# Fitting a helical minibinder to an ArsR family regulator

How can a small protein cover a surface of leucines, alanines and aromatic rings while accommodating the polar groups among them? That is the problem posed by this largely helical site on an ArsR family transcriptional regulator from the TACK group. Every structure here is computed, and every effect comes from a model's assessment of the interface, not from a measurement.

Target sequence: MAIKQKSGGEGLEKWASLLKTIGNPTRLAILLILYASGEGSLTFTQLKEIMGLPSDSTLVHHLEILLKAKLIEKIACKEGEIGRVYPKYQISKLGKELLEQTQLAQALQEYMNRHPK

Starting binder: LSFELKLLLLELMIEILEEALNNPKYKPDKEEEKEFMELAEEFRKVRKGAGGGSKDAERRLKEIWRRALIIFIEIIMKMIKAEKKRKKKKA

In silico complex, binder last:
């Protein structure tokens, strides 16, 4: 409420909208997982397994919201030379900026440094 | 990151933490719950002072910001790990 009333106009409202998009634990977890993947990408199945979601429809819903907000990107990847094209997801430049400017990316990096895989 | 954006993010993080800590799949330990309660109380104080643009409110936000990020990441990562273990058990 108060932040929307603060001056700054379009920039503040854009950031507020983006923060509300990640104001869901599942969507934020998706962004953190994709950020931790670095320059890599993950398939739908990989995301579902990492998150332990029992329902495809729940993950589809959240991915669509993140895609619409342009916080993640859907890319087509070919598996093998004769394999089918499978969609993969990666964090977008905007998504990286959101996590970095909020310092969530730094906190995640510190967490990963303490818990190397 | 501006003071106003930090306030917005902290408010959202508290809402996310409340939802996560009430998740029956994730049971916080007593220390995590205590740290969350302390964070929420300190945030209330910062929010009350924010309307004046006070230097004290900015200092208080800076003090709790690092703690909030640490607690937030720890709990989110515990949720992810807990869901992973449940999947493994069923497989």
């Amino acid at each position: 409420m108060a932040i929307k009333q603060k001056s700054g106009g379009e920039g503040l409202e854009k950031w507020a909208s983006l923060l509300k998009t990640i104001g869901n634990p599942t969507r934020l977890a998706i962004l953190l997982i994709l950020y931790a993947s670095g320059e890599g990408s993950l398939t739908f199945t990989q995301l579902k397994e990492i998150m332990g979601l029992p329902s495809d429809s729940t993950l589809v819903h959240h991915l669509e919201i993140l895609l619409k907000a342009k916080l993640i990107e859907k890319i087509a990847c070919k598996e093998g030379e004769i394999g089918r094209v499978y969609p993969k997801y990666q964090i977008s430049k905007l998504g990286k900026e959101l996590l970095e400017q909020t310092q969530l990316a730094q906190a995640l990096q510190e967490y990963m440094n303490r818990h190397p895989k | 990151l501006s003071f106003e954006l930090k306030l917005l993010l902290l408010e959202l993080m508290i809402e996310i933490l409340e939802e996560a800590l009430n998740n029956p799949k994730y049971k916080p330990d007593k220390e995590e719950e205590k740290e969350f309660m302390e964070l929420a109380e300190e945030f209330r104080k910062v929010r009350k002072g924010a309307g004046g643009g006070s230097k004290d409110a900015e200092r208080r936000l800076k003090e709790i910001w690092r703690r909030a990020l640490i607690i937030f990441i720890e709990i989110i990562m515990k949720m992810i790990k807990a869901e992973k273990k449940r999947k493994k058990k069923k497989a």

Each candidate carries mutations in the binder and is compared with the baseline, the best design so far. Mutations are carried forward only when they improve on it.

## The binder's first and third helices

Q: What does I16L+K84S do, with a mutation in each of helices 1 and 3?

A: The starting binder cannot be placed reliably on the target, so its original contacts are unknown. The pair is predicted to be tolerated, without gain. Binder L16 rests against target G23, N24 and P25, while S84 grazes target I50.

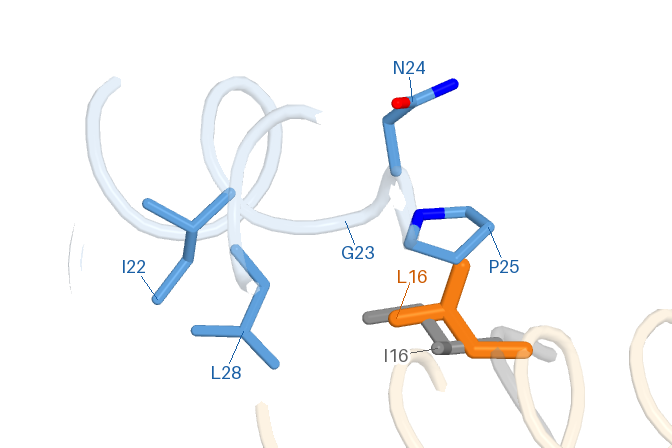
I16L, with the old side chain in gray, the new in orange, and target I22, G23, N24, P25 and L28 in blue. In every panel, a dashed line is a polar contact in that particular model; the text follows the consensus of the predictions, so the two can differ.

Q: How does I73L, in helix 3, fare?

A: Moving the side chain's branch point is predicted to be damaging. Neither version docks convincingly, so contacts offer no explanation.

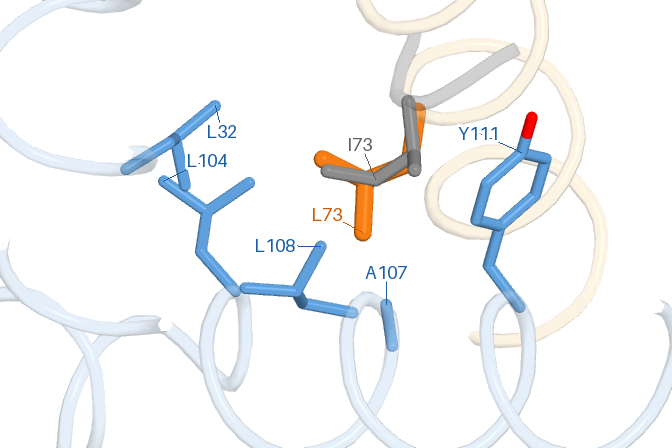
I73L beside target L32, L104, A107, L108 and Y111.

Q: What about reversing a helix 3 charge with K81E?

A: The reversal is predicted to be neutral, and the binder's placement stays uncertain.

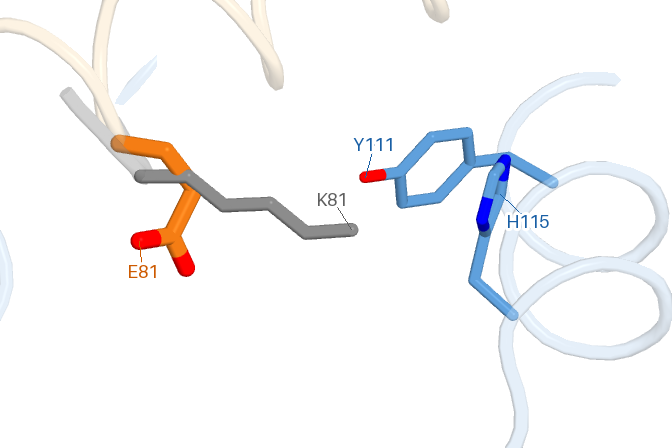
K81E with target Y111 and H115.

Q: What happens with I73L+M77L, a turn apart on helix 3?

A: This candidate is predicted to be damaging and has no dependable pose. I73L is unfavorable alone, so M77L need not be responsible.

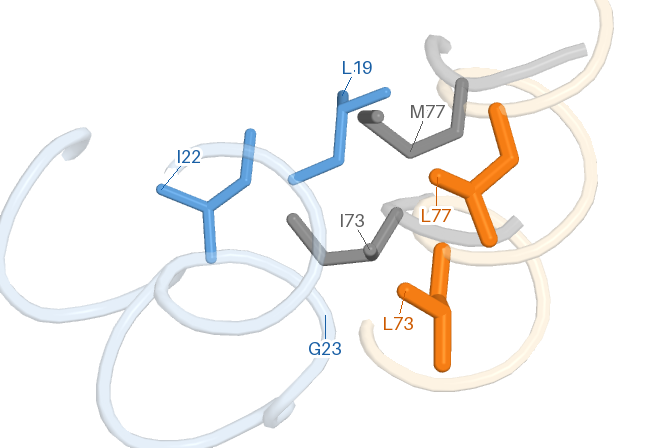
I73L+M77L near target L19, I22 and G23, with the old binder laid onto the new pose.

Q: What follows when W65G removes a large ring from helix 3?

A: The removal is predicted to be damaging. Contacts remain unresolved, though glycine's flexibility may weaken the helix.

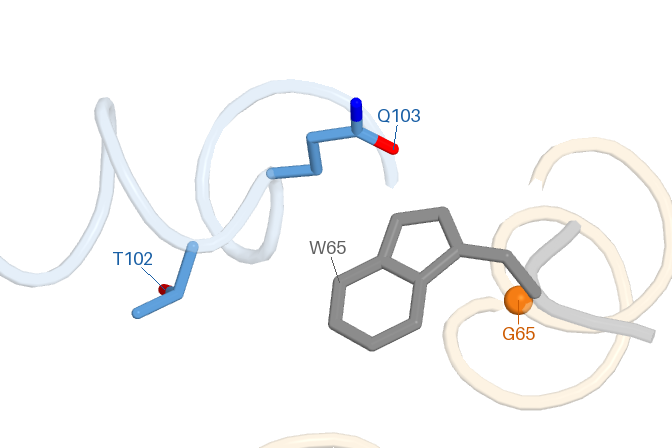
W65G with target T102 and Q103.

Q: How does helix 3 respond to I73Y+K84Y?

A: Together, the tyrosines are predicted to be damaging. Neither is tried alone, and no trustworthy pose suggests a cause.

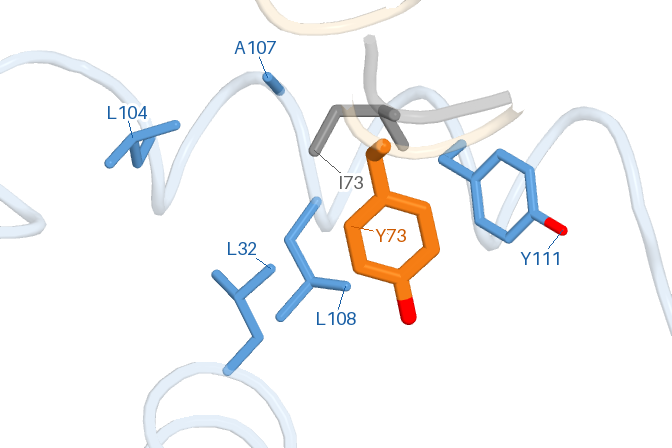
I73Y among target L32, L104, A107, L108 and Y111.

Q: What does L12I do in the binder's helix 1?

A: It is predicted to be advantageous and becomes the baseline. The binder now has a defined pose, with its I12 against target L19, K20 and G23. Isoleucine branches close to the backbone, which may suit the shallow surface beside a glycine.

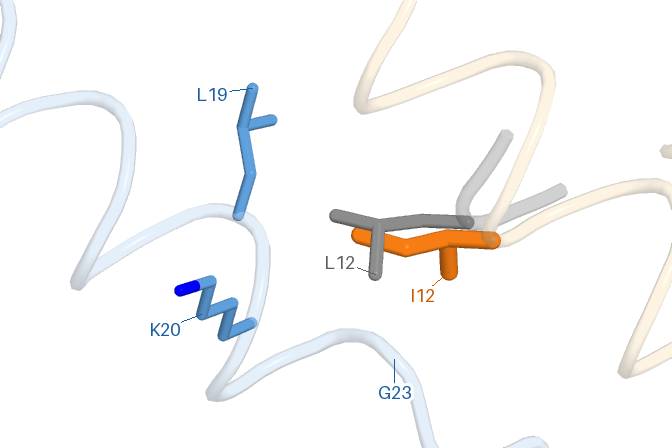
L12I facing target L19, K20 and G23.

Q: Next door, binder M13 makes no consistent target contact. What comes of M13F?

A: On this baseline it is predicted to be damaging. The pose becomes uncertain again, leaving the cause unclear.

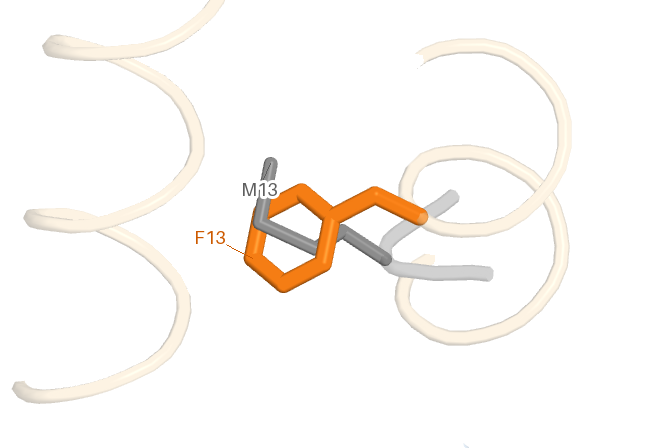
M13F, with no target residue close enough to draw.

## Around target T102 and Q103

Q: Binder L1, at the chain's tip, touches target T102. What is the effect of L1Y?

A: Tyrosine is predicted to be severely damaging. The binder loses its defined placement, perhaps because a rigid, hydroxyl-bearing ring fits poorly where an aliphatic chain sat.

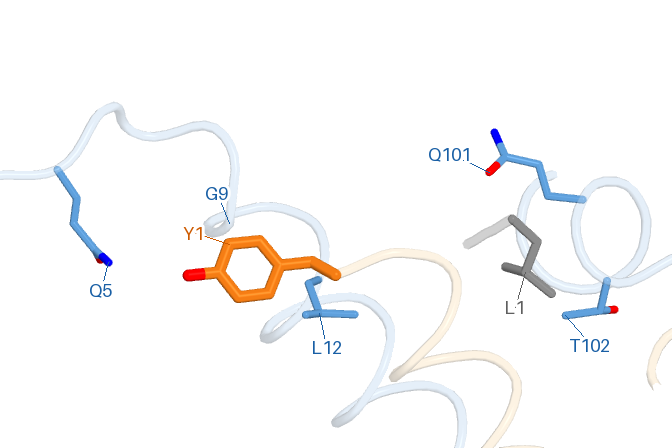
L1Y laid onto the earlier design's pose, near target L12, Q101 and T102.

Q: In helix 3, binder L69 lies against target Q103 and L104. How does L69G fare?

A: It is predicted to be tolerated, and the baseline stands. G69 only brushes target L104 and A107, and the pose shifts. Binder L1 leaves target T102 and binder L5 leaves target W15 and A16, while binder L1 and L9 reach W15 and binder L8 meets target L12. The new packing may offset the losses.

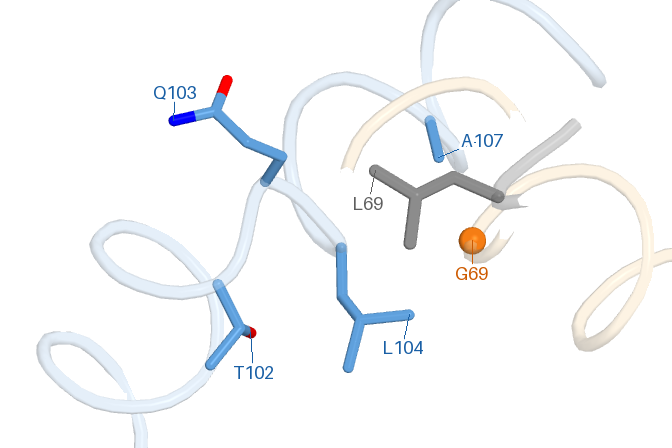
L69G with target T102, Q103, L104 and A107.

Q: Binder W65 hydrogen-bonds to target Q103. What does W65S do?

A: Serine is predicted to be strongly advantageous and joins L12I in the baseline. It keeps the hydrogen bond as the pose shifts: binder L8, L9 and L10 gain target L12, W15 and T102, respectively, while binder L1 releases T102 and binder L5 releases W15 and A16. A small polar side chain may let the binder resettle while still holding Q103. Glycine, tried on the starting design, has no such hydroxyl.

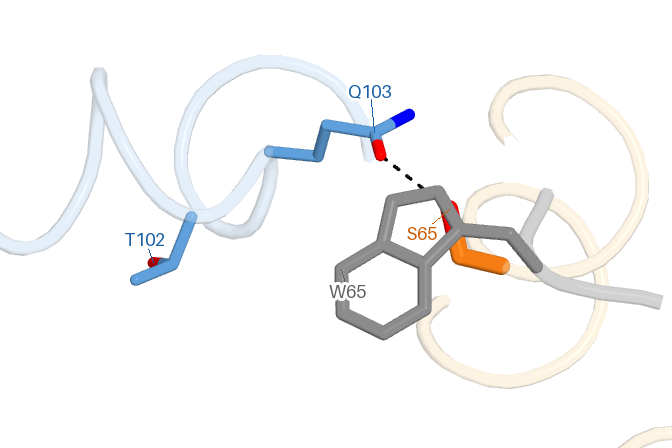
W65S beside target T102 and Q103.

## The hydrophobic face and its margins

Q: In helix 1, binder L8 contacts target L12, and binder M13 now meets target L19, T102 and L104. What results from L8T+M13F?

A: The pair is predicted to be advantageous, and both are kept. T8 only skims target L12, while F13 lies against target L19, I22 and L104. Target L19 trades binder I12 for binder L9, and binder L10 loses target Q103. The ring plausibly suits this nonpolar patch, but M13F alone was unfavorable earlier, so the difference could reflect L8T, the shifted pose or both.

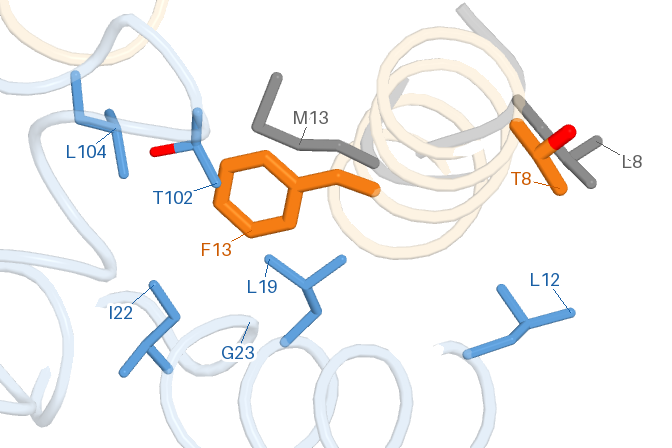
L8T+M13F with target L12, L19, I22 and L104.

Q: Binder I80, in helix 3, touches target M51. What does I80F change?

A: It is predicted to be tolerated but is not adopted. F80 retains M51 and adds target P25, T26 and A29, and binder M77 reaches target L32. Broader contact does not by itself make a better design.

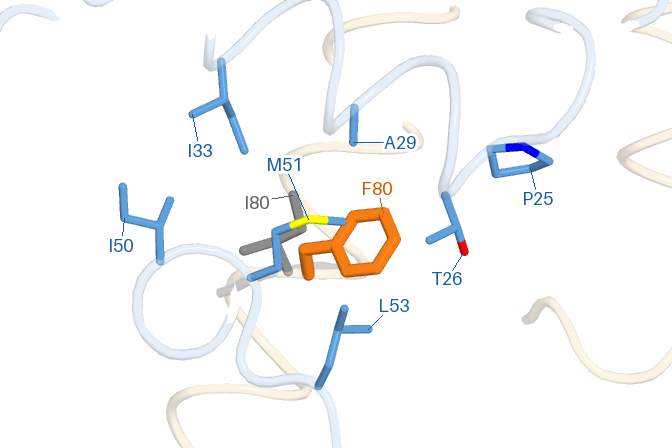
I80F near target P25, T26, A29 and M51.

Q: Binder L1 now sits against target W15 and Q101. How does L1M fare?

A: Methionine is predicted to be advantageous and enters the baseline. Its partners are unchanged, so the gain may lie in fit: a flexible, unbranched chain could follow the tryptophan ring more closely than leucine or a rigid tyrosine.

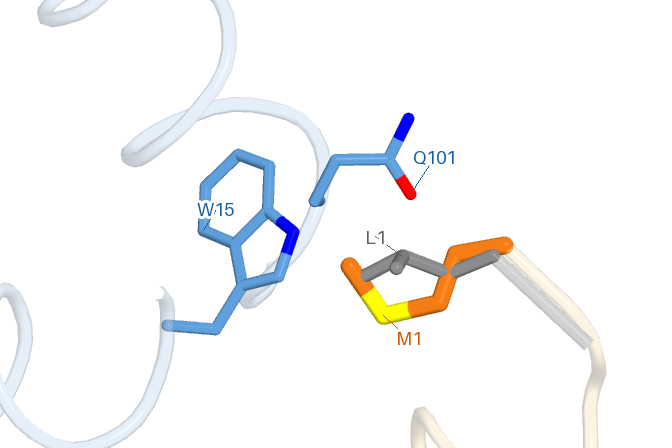
L1M beside target W15 and Q101.

Q: Binder G52, in a loop, has no lasting contact with the target. What does G52E do?

A: The added charge is predicted to be neutral and is not retained. Glutamate finds no steady partner either, which probably explains the result.

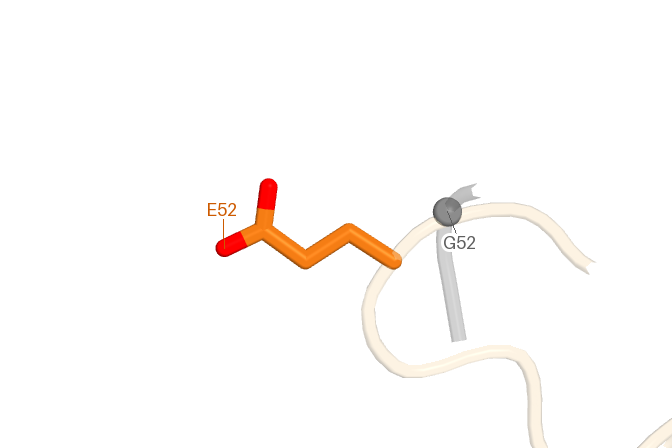
G52E, with no target residue near enough to show.

## Helix 1 between target W15 and T102

Q: Binder L9 nestles among target L12, W15 and L19. What happens with L9F?

A: This mutation is predicted to be severely damaging. F9 keeps target L19 and reaches T102 but gives up L12 and W15, and binder M1 also loses W15. The ring may be too bulky for this space.

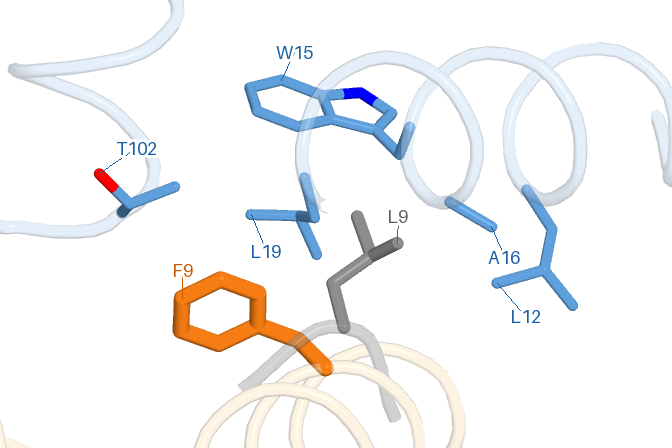
L9F with target L12, W15, A16, L19 and T102.

Q: And L9F+I80F, which also replaces the isoleucine touching target M51?

A: The combination is predicted to be damaging, though less so than L9F alone. Here F9 keeps target L12, W15 and L19, and F80 spans target P25, T26, A29 and M51. Binder F13 gains target T102, and binder M77 gains target L32. Lost contacts therefore cannot be the whole problem with F9; its shape probably fits less well than leucine's.

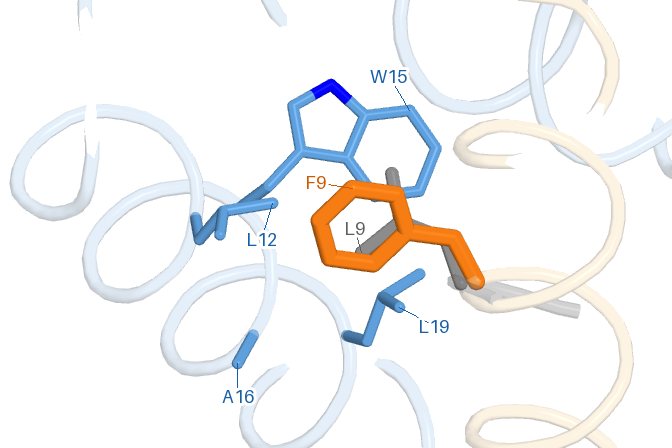
L9F among target L12, W15, A16 and L19.

Q: Binder L10 leans on target T102. What does L10S do?

A: Serine here is predicted to be severely damaging, and the binder no longer docks reliably. Leucine may be needed to cover the threonine's methyl group, to support the binder's own fold, or both.

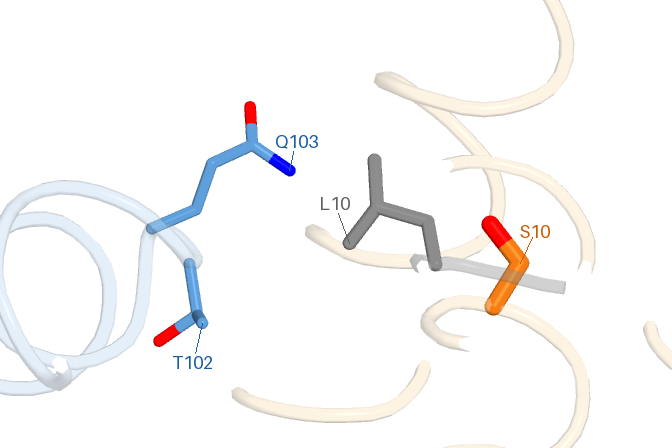
L10S with target T102 and Q103.

## The whole interface

The best design carries L1M+L8T+L12I+M13F+W65S. Together these mutations are predicted to be strongly advantageous over the start, and the interface is modelled with confidence.

Final binder: MSFELKLTLLEIFIEILEEALNNPKYKPDKEEEKEFMELAEEFRKVRKGAGGGSKDAERRLKEISRRALIIFIEIIMKMIKAEKKRKKKKA

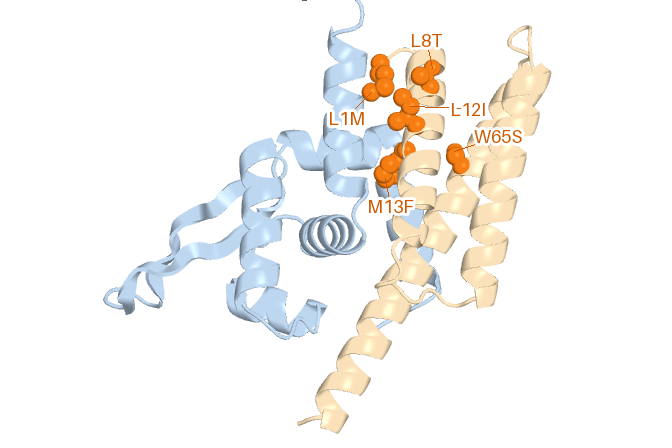
The final complex, with the target in pale blue, the binder in pale orange and side chains that differ from the start as orange spheres.

Along the binder's tip and helix 1, the predictions favor nonpolar side chains of particular shapes: flexible M1 against target W15 and Q101, L9 among target L12, W15 and L19, and L10 on target T102. Aromatic F13 covers target L19, I22 and L104, although its benefit appears only alongside T8 and S65. Binder I12 is favored early but has no steady contact in the final model.

On helix 3, they favor small, polar S65 hydrogen-bonded to target Q103. The final model also places binder I73 among target L32, A107, L108 and Y111. Binder I76 covers target P25, L28 and A29, and binder R66 forms a salt bridge with target E110, though neither position is varied.

The predictions argue against tyrosine at binder position 1, phenylalanine at 9 and serine at 10 and, on the uncertain starting pose, glycine at 65 and leucine at 73. Extra bulk at 80 or a negative charge at 52 or 81 brings no gain alone. Overall, they favor closely fitted hydrophobic packing with a compact hydrogen-bonding partner for target Q103.